A nanobody against the YrhK domain-containing protein of Paenibacillus

The surface that this nanobody covered on the Paenibacillus YrhK domain-containing protein was mostly helical, with acidic side chains and glutamines set among leucines, isoleucines and aromatic rings. All structures and outcomes here are predictions, with no affinity measurements behind them.

Target sequence: MKVYNKHYIKACESFLYMTTDDIIARQLRSENRLLVNEYLVKIGTLVFMGAFFLTSNLVVPSELSFIRWSLSEIIIYIGLLYFASRSSKRCRAFSDAAEIMLQFDTEEARRTYFDEKLRHQL

Starting nanobody: DVQLVESGGGLVQPGGSLRLSCAASGFTISDAAMSWFRQAPGKEREFIGAILSRSGSIYYADSEKGRFTISRDNSKNTLYLQMNSLRPEDTAVYYCAARIRRGYSYEDYFKYWGQGTLVTVSS

Folding the sequences together gives this model.
């Protein structure tokens, strides 16, 4: 028996009480957030590389200042990666849940799938 | 013009294996959630499993997971259902379906069905 992600199970449960159009809307929001997170990481990486280059070559008057600025840049970048990773994990689970729930045409079919497959993992 | 054409159905003996194909045209299969359903005579359509467009994750209904395998070949734009250890109760018309995403609006979401292919499992 497959053990499902808690975010996926919770998303499926929330979709049991939604219309097909509402589920589609939630899926589109989750997918848009995934895109935003992807661009946030790409742009943030370019900004980090630029900032680190400047710290290494042009801006810093001393070795101590270099260490302080370099650590600050690294900490901020790692924070960005952590935020985007957490956000993307939730959004992927929501999008996967929406895609599965949309395979069923009726609320009854969705409830049956959830009751048989997922409810016992709550 | 979206079209799904199932093939590979036929007569097979219990315990046998069969591979169904669903050839897609009018869209790229990797941009869609693709799924398999079946409908036995006099029964409601039953979900078999799906392969998701974004994650590529595969989800199966109950016990079919142990006997059935879903895959896709993006170069041939074709979805597959490998069925092993077939039983007489697997006799049904098998359908593939697609839910295509074409934009960021509600009106771009569609659901399409193939014509079905008959699988008969009997001695």
């Amino acid at each position: 028996m497959k053990v499902y992600n808690k975010h996926y199970i919770k998303a499926c449960e929330s979709f049991l009480y939604m219309t097909t159009d509402d589920i589609i809307a939630r899926q589109l929001r989750s997918e848009n957030r995934l895109l935003v997170n992807e661009y946030l990481v790409k742009i943030g990486t370019l900004v980090f590389m630029g900032a680190f280059f400047l710290t290494s070559n042009l801006v810093v008057p001393s070795e101590l200042s270099f260490i302080r600025w370099s650590l600050s840049e690294i900490i901020i970048y790692i924070g960005l990666l952590y935020f985007a990773s957490r956000s993307s994990k939730r959004c992927r689970a929501f999008s996967d849940a929406a895609e599965i729930m949309l395979q069923f045409d009726t609320e009854e079919a969705r409830r049956t799938y959830f009751d048989e497959k997922l409810r016992h993992q709550l | 013009d979206v079209q799904l054409v199932e093939s590979g159905g036929g007569l097979v003996q219990p315990g046998g294996s069969l591979r169904l194909s669903c050839a897609a045209s009018g869209f790229t299969i990797s941009d869609a959630a693709m799924s398999w359903f079946r409908q036995a005579p006099g029964k409601e359509r039953e979900f078999i499993g799906a392969i998701l467009s974004r994650s590529g994750s595969i989800y199966y209904a109950d016990s079919e997971k142990g006997r059935f395998t879903i895959s896709r070949d993006n170069s041939k734009n074709t979805l597959y259902l490998q069925m092993n250890s077939l039983r007489p109760e697997d006799t049904a018309v098998y359908y593939c379906a697609a839910r295509i995403r074409r934009g960021y609006s509600y009106e771009d979401y569609f659901k399409y069905w193939g014509q079905g292919t008959l699988v008969t499992v009997s001695s």

Residues are numbered sequentially along each chain, without an antibody numbering scheme. Of the binder's three variable loops, CDR1 met target Q103, CDR2 lay over target D96, E99 and I100, and CDR3 covered the target helix bearing I24, L28 and E31 while also reaching L102 and D105. Each trial edited the best design so far, and its edits were carried forward only if it scored above that design.

Trial 1 made L52R+R99N. In CDR2, L52 had rested on target D96, E99 and I100, while R99 in CDR3 had lain against target L102 and hydrogen-bonded to its backbone. The variant scored below the starting design. It could not be placed reliably on the target, so its contacts were unknown, though asparagine may have been too short to reach that backbone.

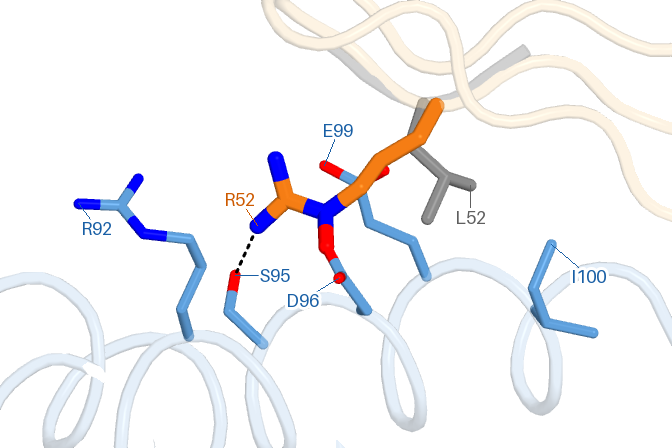
L52R near target D96, E99 and I100, with the old side chain in gray, the new one in orange and target residues in blue. In every panel, a dashed line is a polar contact in that particular model; the text goes by what most predictions agree on, which may be fewer bonds.

Trial 2, L52I+R99E, replaced the same two residues. It scored far below the starting design, again without a dependable binding geometry. Glutamate cannot donate arginine's hydrogen bond and may have been repelled by the acidic surface, although the isoleucine could also have contributed.

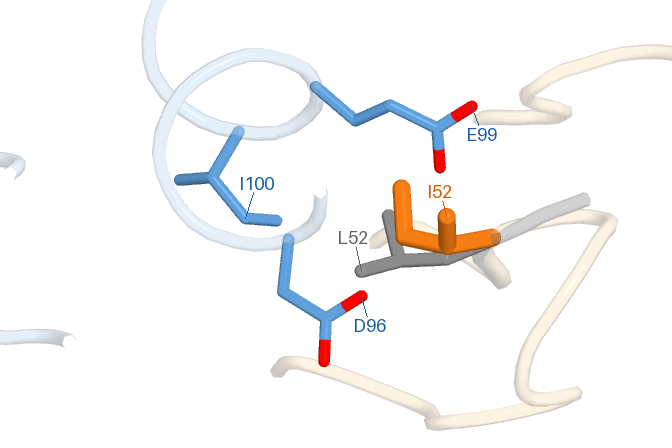
L52I laid onto the earlier design's pose, with target D96, E99 and I100.

In trial 3, L52K+R54K changed the leucine along with a CDR2 arginine that had touched target E31. The pair scored far below the starting design. Its position on the target was uncertain, suggesting that extra positive charge alone was not enough to suit this acidic patch.

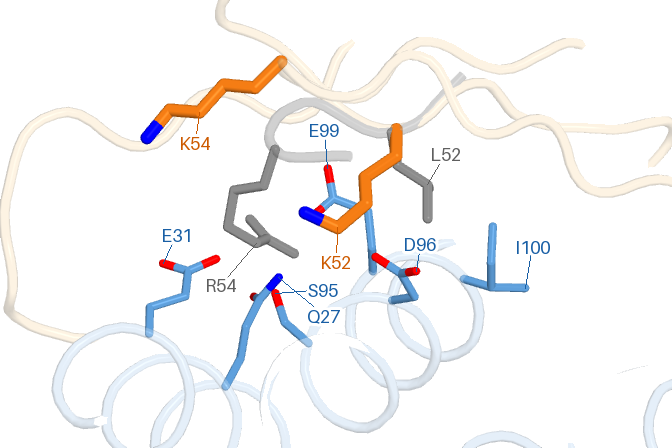
L52K+R54K with target E31, D96, E99 and I100.

Trial 4, Y104V+Y106T, replaced two CDR3 tyrosines, the first lying on target L35 and the second on I24 and L28. It scored about level with the starting design, which was retained. V104 only grazed target L28, and T106 settled against target D21 and I24. Neither ring appeared essential as originally placed.

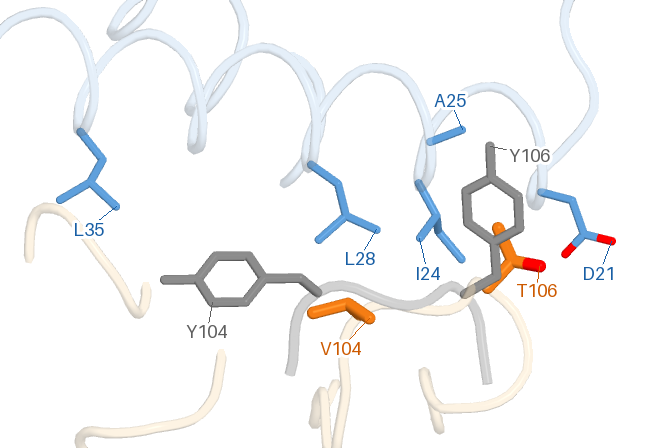
Y104V+Y106T with target D21, I24, L28 and L35.

Trial 5 made A50M+L52G in CDR2, where A50 had touched target Q103 and L52 had covered target D96, E99 and I100. The result scored far below the starting design and gave no trustworthy complex. Methionine may have crowded the interface, or glycine may have loosened the loop.

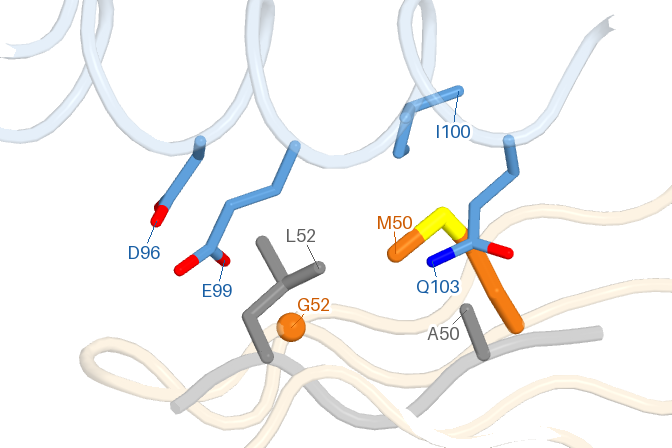
A50M+L52G with target D96, E99, I100 and Q103.

Trial 6, L52A+Y106P, altered that leucine and the tyrosine over target I24 and L28. It scored above the starting design and became the best design so far. A52 touched target D96, and P106 lay against target D21 and I24. Elsewhere, binder S35 gained packing against target Q103, and binder Y60 formed a backbone hydrogen bond to target Y4. Alanine may have let CDR2 sit closer while proline stiffened CDR3, but their contributions could not be separated.

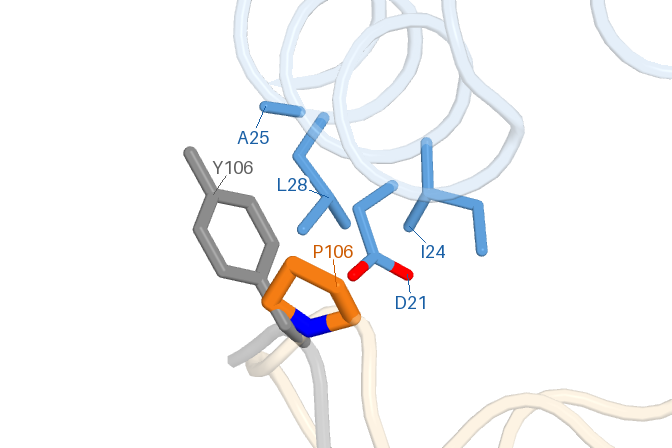
Y106P with target D21, I24, A25 and L28.

In trial 7, A33L+S55R replaced a CDR1 alanine resting on target E99 and a CDR2 serine hydrogen-bonded to target D96. This scored far below the best design so far. No reliable placement emerged, perhaps because one or both larger side chains lacked room.

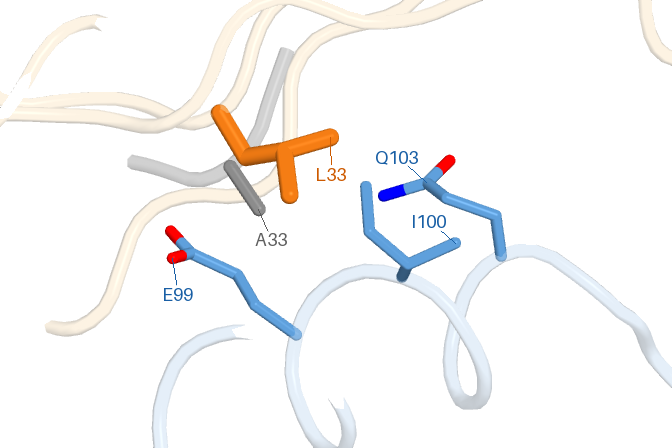
A33L with target E99, I100 and Q103.

Trial 8 made S55G+Y104R, changing the same serine and a tyrosine that now only brushed target L28. It scored about even with the best design so far and was not kept. G55 made no lasting contact, and R104 merely skimmed target L28 and N32. The serine's hydrogen bond thus seemed dispensable.

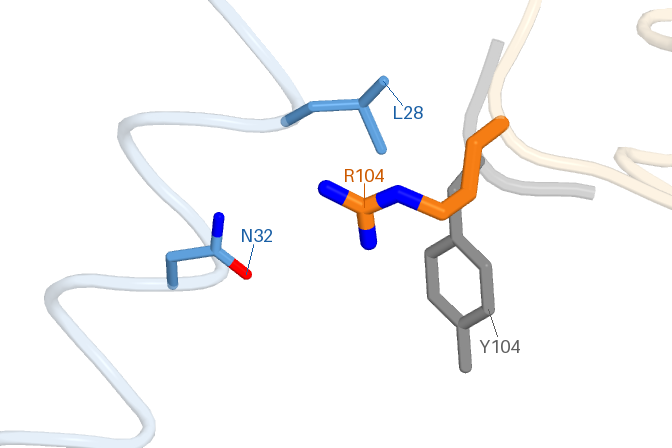
Y104R with target L28 and N32.

Trial 9, A33R+R101L, changed the alanine on target E99 and a CDR3 arginine that had lain along target L28 and formed a salt bridge with E31. The variant scored far below the best design so far, with no convincing pose. Crowding at binder position 33 and loss of the charge pair were both plausible causes.

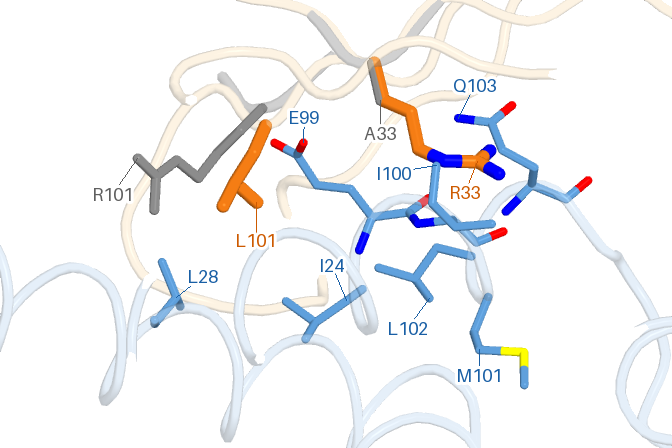
A33R+R101L laid onto the earlier design's pose, with target I24, L28, E99 and Q103.

Trial 10 made I58T+K111R. In CDR2, I58 had formed a backbone hydrogen bond with target K2. In CDR3, K111 had paired with target D105 and bonded to the backbone of Q103. Scoring above the best design so far, the variant took its place. T58 kept the backbone bond, while R111 kept both of lysine's interactions, packed against target Q103 and added a hydrogen bond to the backbone of L102. Arginine's broad guanidinium group can serve several acceptors at once, which may explain the gain, though the threonine was not tested alone.

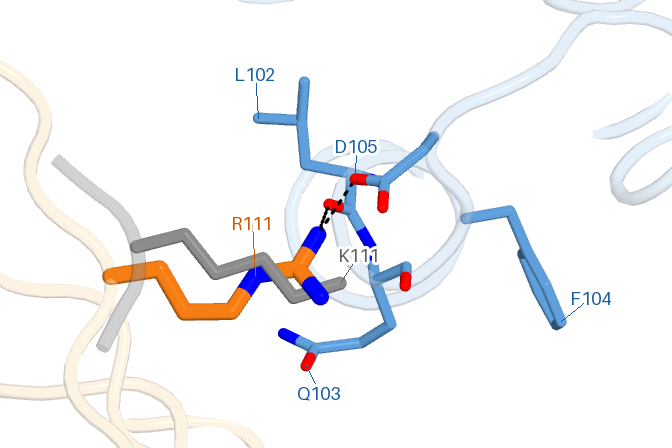
K111R with target L102, Q103, F104 and D105.

In trial 11, A52H+Y109M replaced the alanine on target D96 and a CDR3 tyrosine that had touched target I24, Q27 and L102, hydrogen-bonding to Q27. It scored far below the best design so far and could not be positioned with confidence. Histidine may have fitted poorly against the helix, and flexible methionine may have been a poor substitute for the ring.

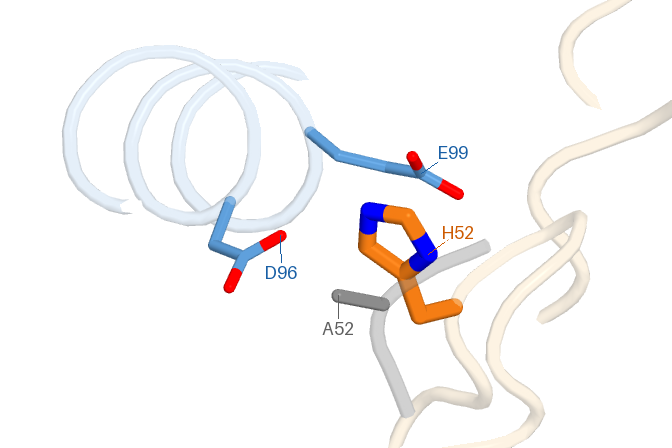
A52H with target D96 and E99.

Trial 12 was S53R+R111S. S53 in CDR2 had held target E99 through backbone and side-chain hydrogen bonds, and R111 had engaged target L102, Q103 and D105. The pair scored far below the best design so far. R53 kept the backbone bond and formed salt bridges with target E31 and E99, but S111 had no stable partner, and binder S35 lost its packing on target Q103. The new charge pairs apparently could not make up for those losses.

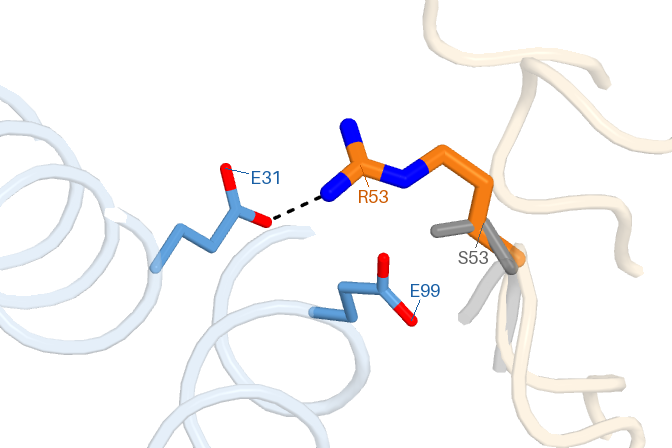
S53R with target E31 and E99.

Trial 13, P106S+Y109F, changed the proline on target D21 and I24 and the tyrosine bonded to target Q27. It scored about the same as the best design so far and was set aside. S106 hydrogen-bonded to target D21, and F109 still covered target I24 and L102. Binder R101 picked up a bond to target Q27, while binder R54 lost a salt bridge to target E38. The tyrosine hydroxyl seemed replaceable, perhaps because R101 took over its partner.

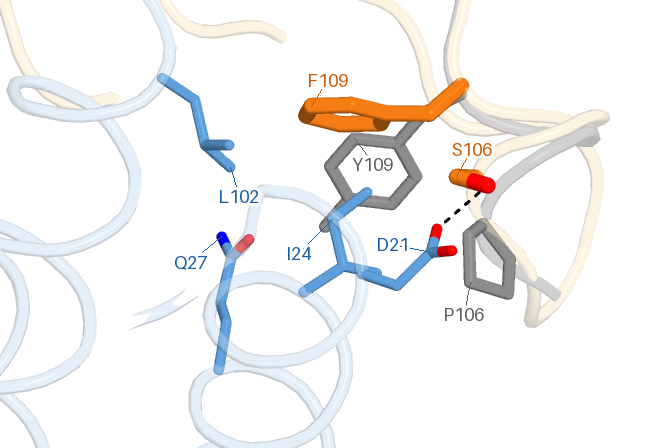
P106S+Y109F with target D21, I24, Q27 and L102.

In trial 14, S55G+R101F replaced the serine bonded to target D96 and the arginine paired with target E31. This scored below the best design so far. G55 had no steady partner, and F101 lay on target I24, Q27 and L28 without the salt bridge. Binder P106 gained contact with target L28, but binder F47 lost target Y113, and binder R54 lost target L34 and E38. Since S55G had been tolerated in trial 8, the phenylalanine was the likelier cause.

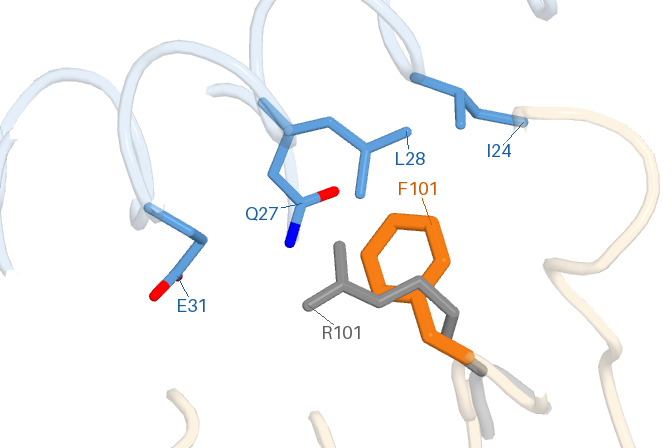
R101F with target I24, Q27, L28 and E31.

Trial 15, A33R+S55Y, returned to the small residues facing target E99 and D96. It scored far below the best design so far, leaving the binding geometry unresolved. As in trials 7 and 9, a larger residue at binder position 33 may have obstructed close approach, although each time a second edit accompanied it.

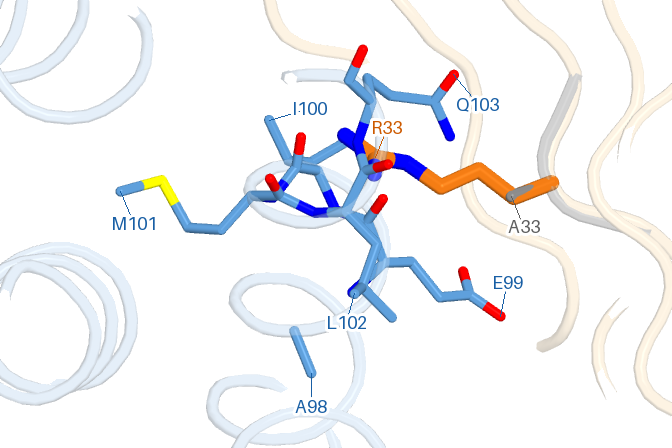
A33R laid onto the earlier design's pose, with target A98 through Q103.

Trial 16 made T58L+R101M, changing the threonine bonded to target K2 and the arginine on target L28 and E31. The variant scored below the best design so far. L58 kept the backbone bond, M101 touched target Q27 and L28, and binder R54 took up a salt bridge with target E31. However, binder Y60 lost its bond to target Y4, and binder D62 lost contact with target E116. Nonpolar packing again seemed an inadequate replacement for R101, though leucine may also have disturbed the neighbouring framework.

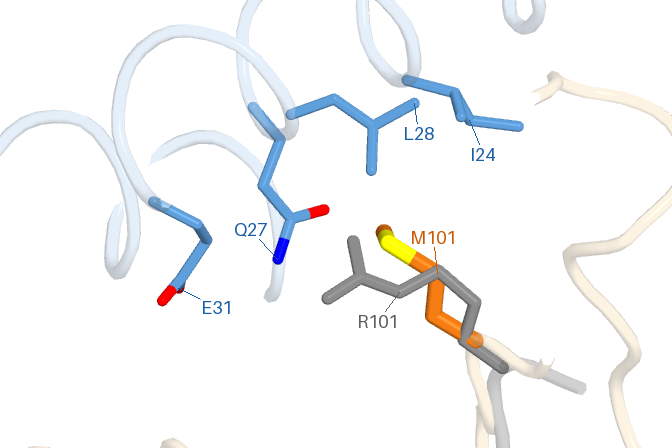
R101M with target I24, Q27, L28 and E31.

In trial 17, Y104W+F110P changed two CDR3 residues, the tyrosine that grazed target L28 and a phenylalanine with no persistent target contact. It scored above the best design so far, and both edits were kept. W104 spread across target I24, Q27, L28 and E31, while P110 still had no steady partner. Binder R54 gained a salt bridge to target E31 but left L34, binder R101 bonded to target Q27, and binder S35 and F37 lost their packing on target Q103. The broad indole probably covered the helix more fully, although proline may have helped by shaping the loop.

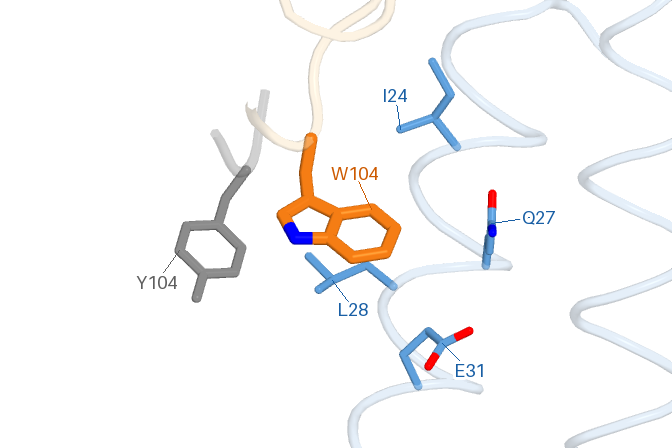
Y104W with target I24, Q27, L28 and E31.

Trial 18, A50Q+A52K, replaced two CDR2 alanines, the first just reaching target I100 and the second resting on target D96. It scored far below the best design so far and yielded no reliable complex. The longer side chains probably lacked room, despite lysine's favorable charge.

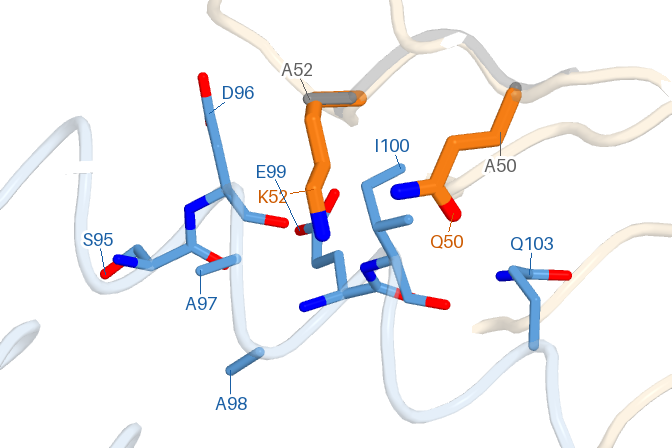
A50Q+A52K laid onto the earlier design's pose, with target D96, E99, I100 and Q103.

The best design overall came from trial 17. It carried L52A+I58T+Y104W+Y106P+F110P+K111R, scored far above the starting design and had a confidently predicted interface.

Final nanobody: DVQLVESGGGLVQPGGSLRLSCAASGFTISDAAMSWFRQAPGKEREFIGAIASRSGSTYYADSEKGRFTISRDNSKNTLYLQMNSLRPEDTAVYYCAARIRRGWSPEDYPRYWGQGTLVTVSS

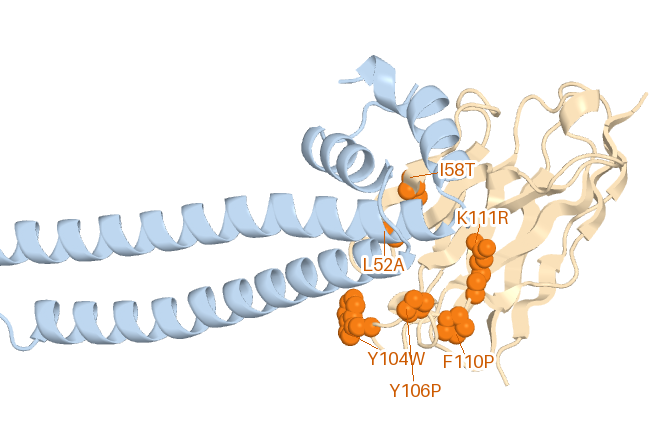
The whole final complex, with the target in pale blue, the binder in pale orange and side chains that differ from the start as orange spheres.

Against the target helix bearing D96, E99 and Q103, the predictions favored small binder residues: alanines at 33, 50 and 52, with hydrogen-bonding serines at 35 and 53. Beside them, binder F47 covered target Q103 and F104, binder Y59 lay on target Y4, Y8, D96 and I100, and binder T58 and Y60 made backbone bonds to target K2 and Y4. At that helix's end, the favored binder residues were arginines at 99 and 111, long donors that together reached the backbone of target L102 and Q103 and the charge of D105.

On the target helix running from T20 through E31, the predictions favored a binder with tryptophan at 104, paired with proline at 110, along with arginine at 101, a compact residue at 106 and an aromatic ring at 109 reaching target L102. Because all edits came in pairs, these preferences remain inferences. The changes to avoid were added bulk at binder positions 33 and 50, long or basic side chains at 52, nonpolar replacements for R101, and shorter neutral or acidic residues at 99 and 111. Acidic as this surface was, positive charge appeared to help predicted binding only where the side chain had both room and a partner.